The target is an IrrE N-terminal-like domain-containing protein from Spirochaetia, possibly a single domain of it.

Target sequence: MPVIDREYINELAEHISESLDLSIPVSLEQVVTKLGGELSRQKLPESVDAIIYKMGDAFQIVISEDSKAGNRDRFSIAHELGHLFLHMGYLIDPEKWASTPEYKDSVYLRYGYSEEEFEANEFAAALLMPRSAYAAAVEKYTVAGRCDVAKLADHFQVSKKAALIRGRWLGIFRWQ

Starting nanobody (VHH): EVQLVESGGGLVQAGGSLRLSCVASGITISKDILAWYRQPPGNERDWVATILGGLTNYADSVKGRFTVSRDNAKNTLYLQMNSLEPEDTATYYCWDQTRKIWGQGTLVTVSS

Predicted complex (target, then binder):
């Protein structure tokens, strides 16, 4: 279970989205650029889809060259942005940011912490599928009490699995 | 003509309170990441507090004593400072992180 309150994560993602004037579907390239970071594609260690690291007072997100799924890449970038804000304190907690080590010192250790990974996943979902926009889209794509999850997922440019999980955690869909 | 103008500084006894204001003009700050910084005499600028929407973060040295807030209708950022200590003596600056704009500062002096 996440250590950071789920409500806090959703509020943070919503306020970041408002601060950057983001629209649905979210352009992750635009988000990274507006935040002063860089996005690139490089060869990464086996089973690593993406990484983020501190680079001076800025950051870089690197996506694996081996990733070919566009919606998976989008979620992976948003996941790393979750680490940026929640676990590195970028722009919102300068003391935490100052204490965050550069890439070479800590990247593999960060990926081993399951609670932080759940928090980063929640942030990614909240950024790509904000609560109010998600609720409105569910209402739009529900006919005779049944939601067209494919249209819902396409609306946000996420996988069906990500869209379903979001609805379950928000209490809109049942866990099954 | 974009400006951030701080006010409310002055001389106060230890244990006292002050409220600082930062009025923005030429921009609307309601969606911005905003912060207070302070520069003690002869020292570098230190972070004090950040506000984004309703979310706030504080430096450890002021946590529990200072409260940052925003009034969107007045386009104003506030810092309520309670239980002031002599080490809180500094020039206080508001900072719009989103737009990279500093205010001109307001001096707070805490006497023992």

The site combines a helical face, target Tyr8 to Ser19, with the stretch from Leu91 to Glu95. Numbering is sequential along each chain and follows no antibody scheme. None of these binders has been made or tested; structures and binding effects alike are computed.

## Candidate 1: G54T

Binder Gly54, in CDR2, only grazes target His15. The predicted binding call for G54T is an improvement on the starting design. Threonine hydrogen-bonds to target Glu11, so a small polar side chain probably helps by reaching the helix. This candidate becomes the template, the design on which further mutations are made.

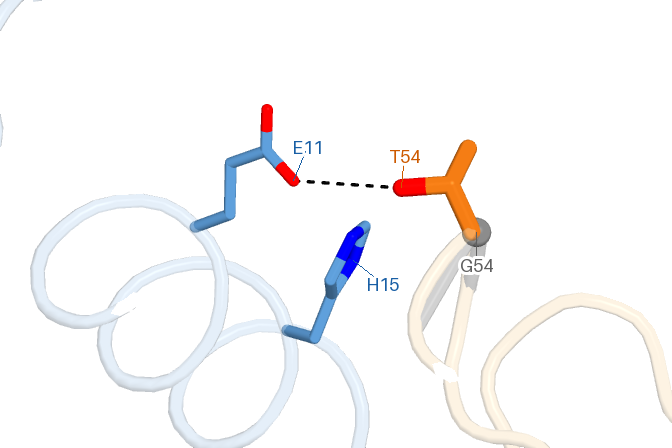
G54T beside target Glu11 and His15, with the old residue gray, the new one orange and the target blue. In every panel, a dashed line is a polar contact in that particular model; the discussion ignores those that don't recur across predictions.

## Candidate 2: T98V

Binder Thr98, in CDR3, lightly touches target Ser19. Should T98V be made, recognition of the target is expected to deteriorate. Valine still brushes Ser19, while binder Thr50 loses contact with target Ile92. Valine may suffer from giving up the hydroxyl without adding reach. The template keeps Thr98.

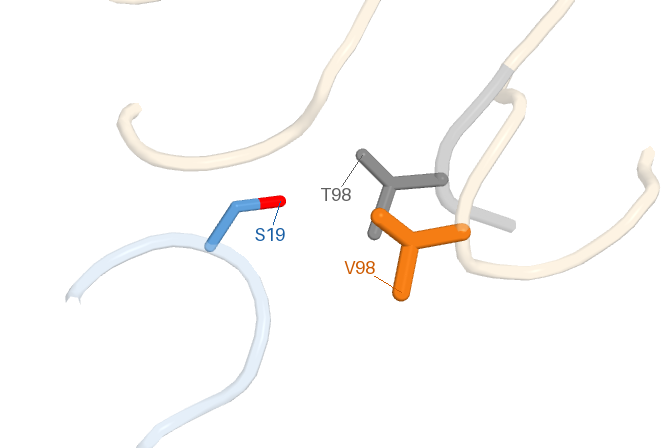
T98V beside target Ser19.

## Candidate 3: I33E

Binder Ile33, in CDR1, rests against target Leu91. Computed for I33E: much weaker binding. No reliable bound arrangement emerges, so the new contacts are unknown, but a carboxylate is plausibly a poor partner for a nonpolar leucine. The mutation is dropped.

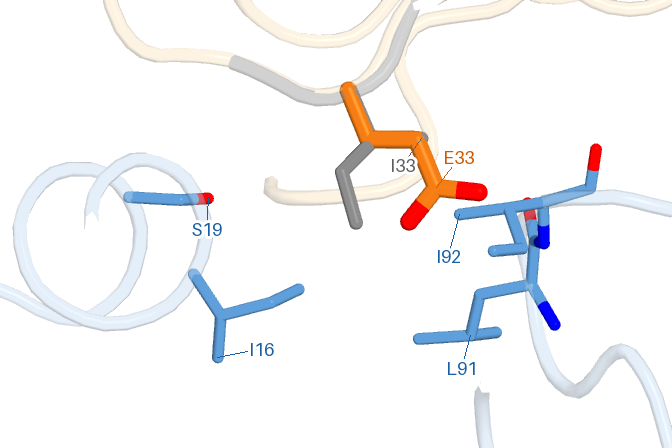
I33E laid onto the template's pose, with target Ile16, Ser19, Leu91 and Ile92.

## Candidate 4: Q97D

Binder Gln97, in CDR3, also lies against target Leu91. With Q97D, predicted affinity decreases relative to the template. Aspartate scarcely reaches Leu91, and binder Thr50 leaves target Ile92, although binder Asn57 gains a hydrogen bond and packing with target Asp93. The shorter, charged side chain probably covers the leucine poorly. Gln97 stays.

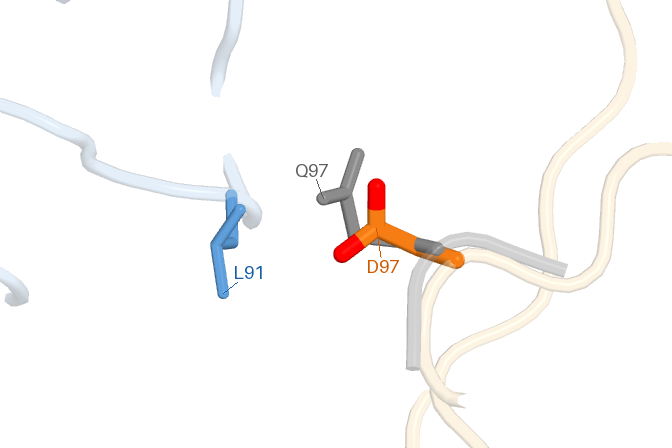
Q97D beside target Leu91.

## Candidate 5: T98H

Histidine replaces binder Thr98, which skims target Ser19. Under T98H, the interaction is predicted to be essentially unaffected. His98 hydrogen-bonds to Ser19, but that bond may only repay the cost of displacing water. The template is unchanged.

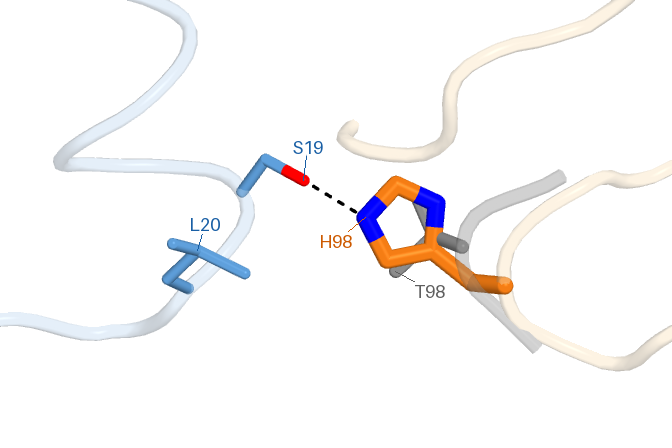
T98H with target Ser19 and Leu20.

## Candidate 6: Q97F

An aromatic ring replaces binder Gln97, a neighbour of target Leu91. The computed binding call for Q97F is about level with the template. Phenylalanine contacts target Leu35 and Leu91, but binder Ile33 shifts from Leu91 to target Ser19. Binder Trp47 and Thr50 also lose target Asp93 and Ile92, respectively. Gains and losses appear to cancel, and Gln97 remains.

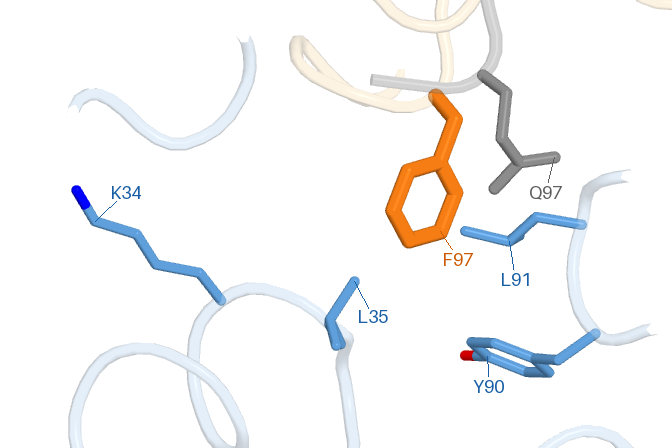
Q97F with target Lys34, Leu35, Tyr90 and Leu91.

## Candidate 7: G53R

Binder Gly53, in CDR2, makes marginal contact with target His15. Should G53R be made, recognition is predicted to deteriorate sharply. Arginine lies against His15 and forms a salt bridge with target Glu18, so the contacts do not explain the loss. The loop may need glycine's backbone freedom. Gly53 is kept.

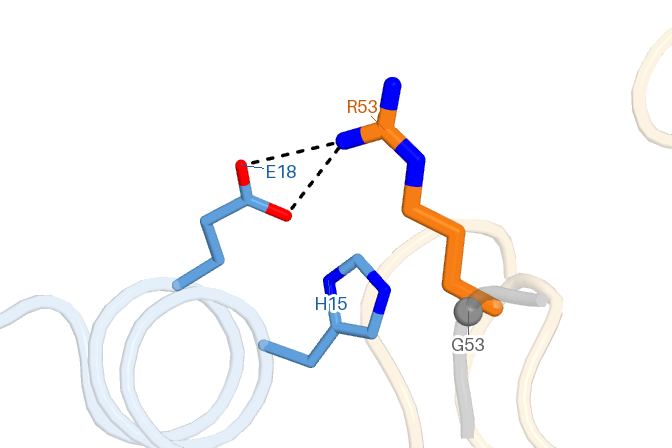
G53R with target His15 and Glu18.

## Candidate 8: I33P

Proline replaces binder Ile33, which leans on target Leu91. Computed for I33P: weaker binding. Proline only grazes target Ser19 and Leu91. Binder Gln97 gains a hydrogen bond to the Leu91 backbone, but binder Thr50 loses target Ile92, and binder Asp60 its backbone hydrogen bond to target Glu95. Looser packing is a likely cause. Ile33 stays.

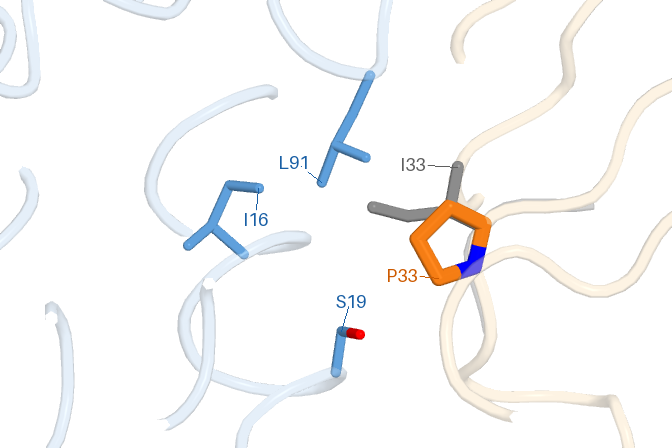
I33P with target Ile16, Ser19 and Leu91.

## Candidate 9: Y58L

Binder Tyr58, in CDR2, just reaches target Glu95. With Y58L, modelled affinity roughly matches the template's. Leucine makes no persistent target contact, suggesting that this position contributes little. The mutation is not carried forward.

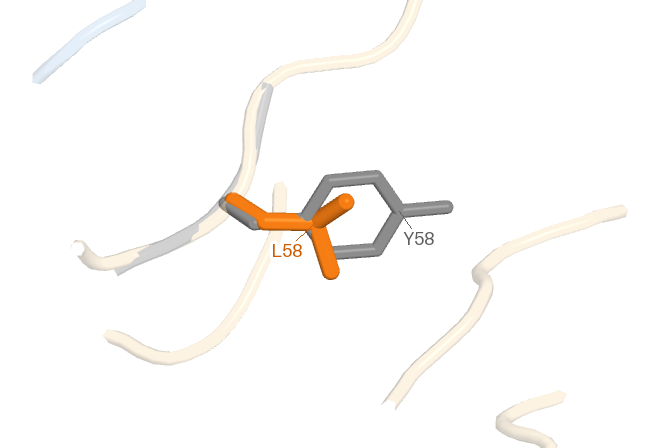
Y58L, with no target residue near enough to be drawn.

## Candidate 10: I33G

This mutation removes the binder Ile33 side chain that meets target Leu91. Under I33G, the interaction is predicted to be strongly disfavoured. Glycine holds no lasting contact, and binder Thr50 and Leu52 lose target Ile92 and Ile16, respectively. New hydrogen bonds from binder Asn57 and Gln97 apparently cannot replace this nonpolar packing. The template stands.

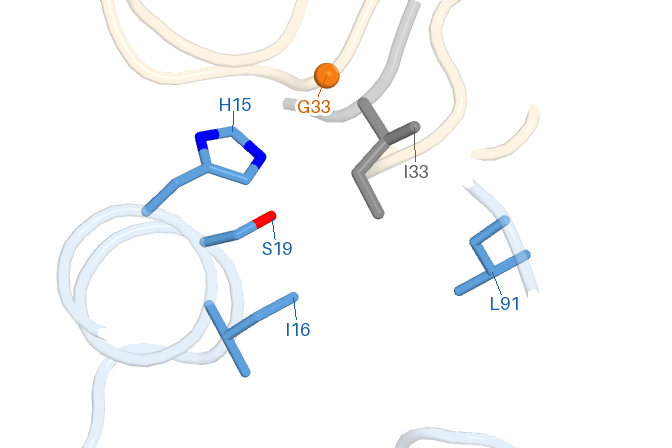
I33G with target His15, Ile16, Ser19 and Leu91.

## Candidate 11: L55M

Binder Leu55, in CDR2, nestles among target Tyr8, Glu11, Leu12 and His15. For L55M, predicted binding is greatly weakened relative to the template. Methionine keeps the first three contacts but loses His15. Its flexible, unbranched chain probably fits this patch less snugly. Leu55 is retained.

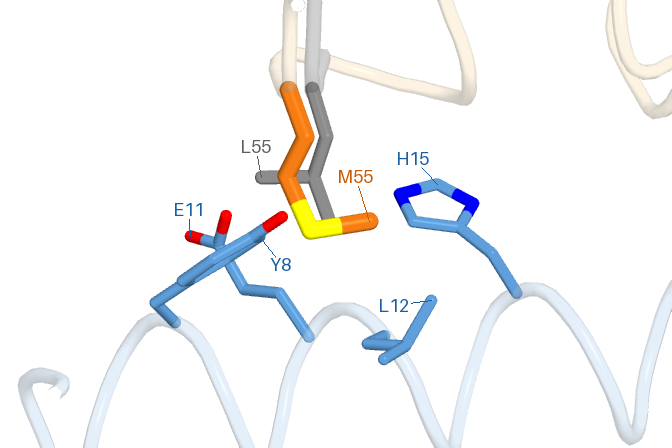
L55M with target Tyr8, Glu11, Leu12 and His15.

## Candidate 12: I33A

Binder Ile33, in contact with target Leu91, is trimmed to a methyl group. Should I33A be made, recognition is expected to deteriorate severely. Alanine only brushes target Ser19, while binder Trp47 loses target Asp93 and binder Asp60 its hydrogen bond to target Glu95. Alanine seems too short to reach Leu91, and is dropped.

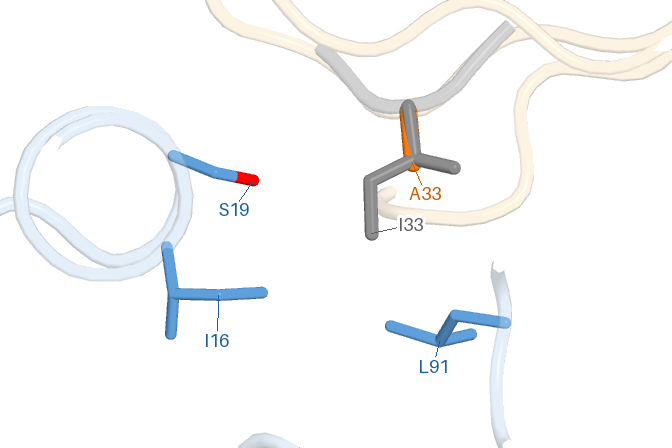
I33A with target Ile16, Ser19 and Leu91.

## Candidate 13: G53D

Aspartate replaces binder Gly53, which skims target His15. Computed for G53D: far weaker binding. Asp53 both presses against His15 and hydrogen-bonds to it. Opposite charges now fare similarly here despite added contacts, which suggests a constraint of loop shape or space. Gly53 stays.

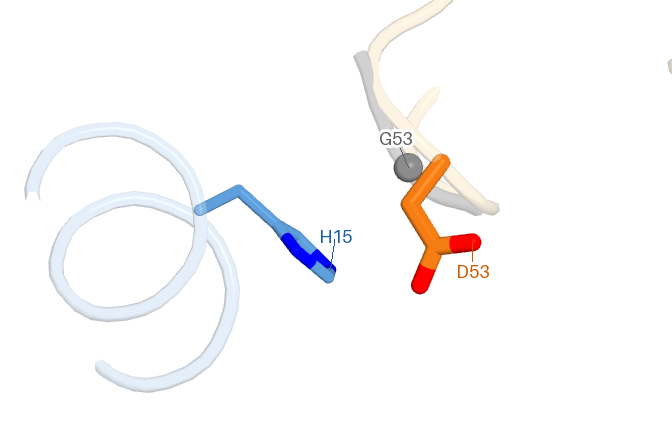
G53D beside target His15.

## Candidate 14: T98L

Leucine replaces binder Thr98, which has only a faint contact with target Ser19. With T98L, predicted affinity increases relative to the template. Leucine lightly touches target Ser19, Leu20, Lys34 and Leu91, and binder Gln97 gains a hydrogen bond to the Leu91 backbone. Longer than valine and less polar than histidine, leucine may better span this partly hydrophobic surface. G54T+T98L becomes the template.

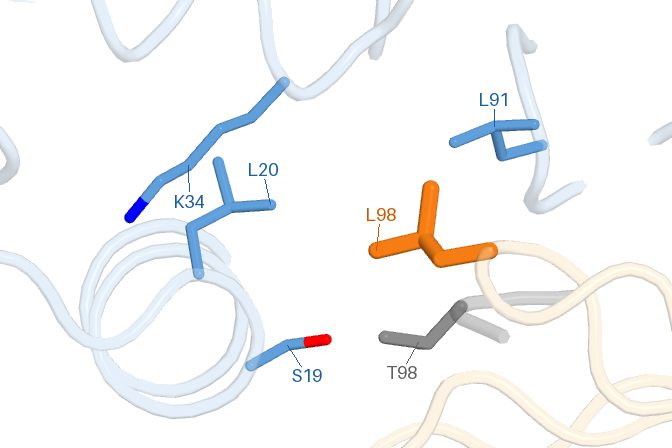
T98L with target Ser19, Leu20, Lys34 and Leu91.

## Candidate 15: T54S

In this template, binder Thr54 hydrogen-bonds to target His15 through both backbone and side chain. Under T54S, the modelled interaction is largely unaffected. Serine bonds to target Glu11 instead, suggesting that either small hydroxyl side chain serves. Thr54 is kept.

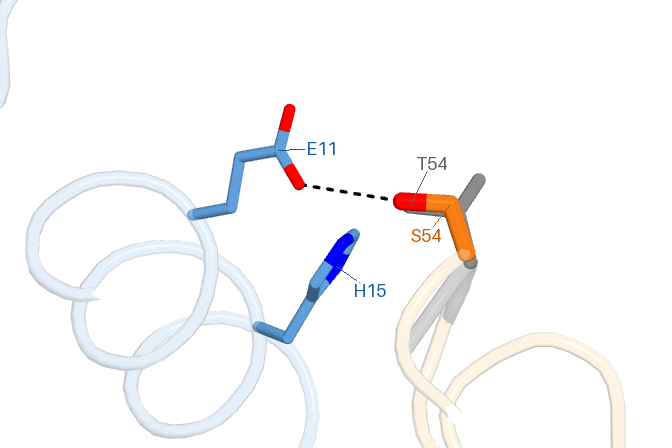
T54S with target Glu11 and His15.

## Candidate 16: L55F

Phenylalanine replaces binder Leu55, seated against target Tyr8, Glu11, Leu12 and His15. The predicted binding call for L55F is a large weakening. The ring retains only Tyr8 and Glu11. Binder Leu52 moves from target Ile16 to Leu12, and binder Leu98 settles against target Ser19. As with methionine, hydrophobicity seems insufficient without leucine's shape. Leu55 stays.

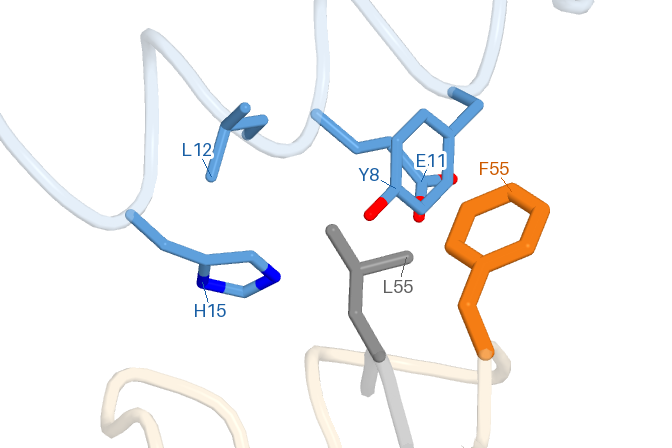
L55F with target Tyr8, Glu11, Leu12 and His15.

## Final design

The best design is G54T+T98L. It is predicted to bind far better than the start, and its interface is modelled with confidence.

Final sequence: EVQLVESGGGLVQAGGSLRLSCVASGITISKDILAWYRQPPGNERDWVATILGTLTNYADSVKGRFTVSRDNAKNTLYLQMNSLEPEDTATYYCWDQLRKIWGQGTLVTVSS

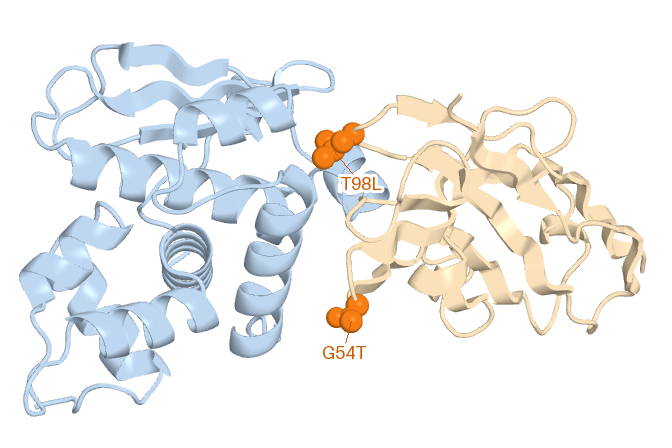
The whole complex, with the target pale blue, the binder pale orange and the G54T+T98L side chains as orange spheres.

## What this target wants

The predictions favour closely fitted aliphatic side chains, above all binder Leu55 on the target helix and binder Ile33 on target Leu91. They also favour a small hydroxyl side chain at binder position 54, glycine at 53 and leucine at 98. Position 97 appears to need enough length to cover target Leu91, as glutamine and phenylalanine both do.

Binder Lys31 and Leu52 add modelled contacts along the helix, while Trp47, Thr50, Asn57 and Asp60 engage target residues 92 to 95. None of these is varied, so their preferences remain open.

The predictions argue against shrinking or charging binder Ile33, swapping Leu55 for methionine or phenylalanine, and placing a charged residue at 53, aspartate at 97 or valine at 98. An extra hydrogen bond or salt bridge does not by itself ensure tighter predicted binding; both improvements leave the existing nonpolar packing intact.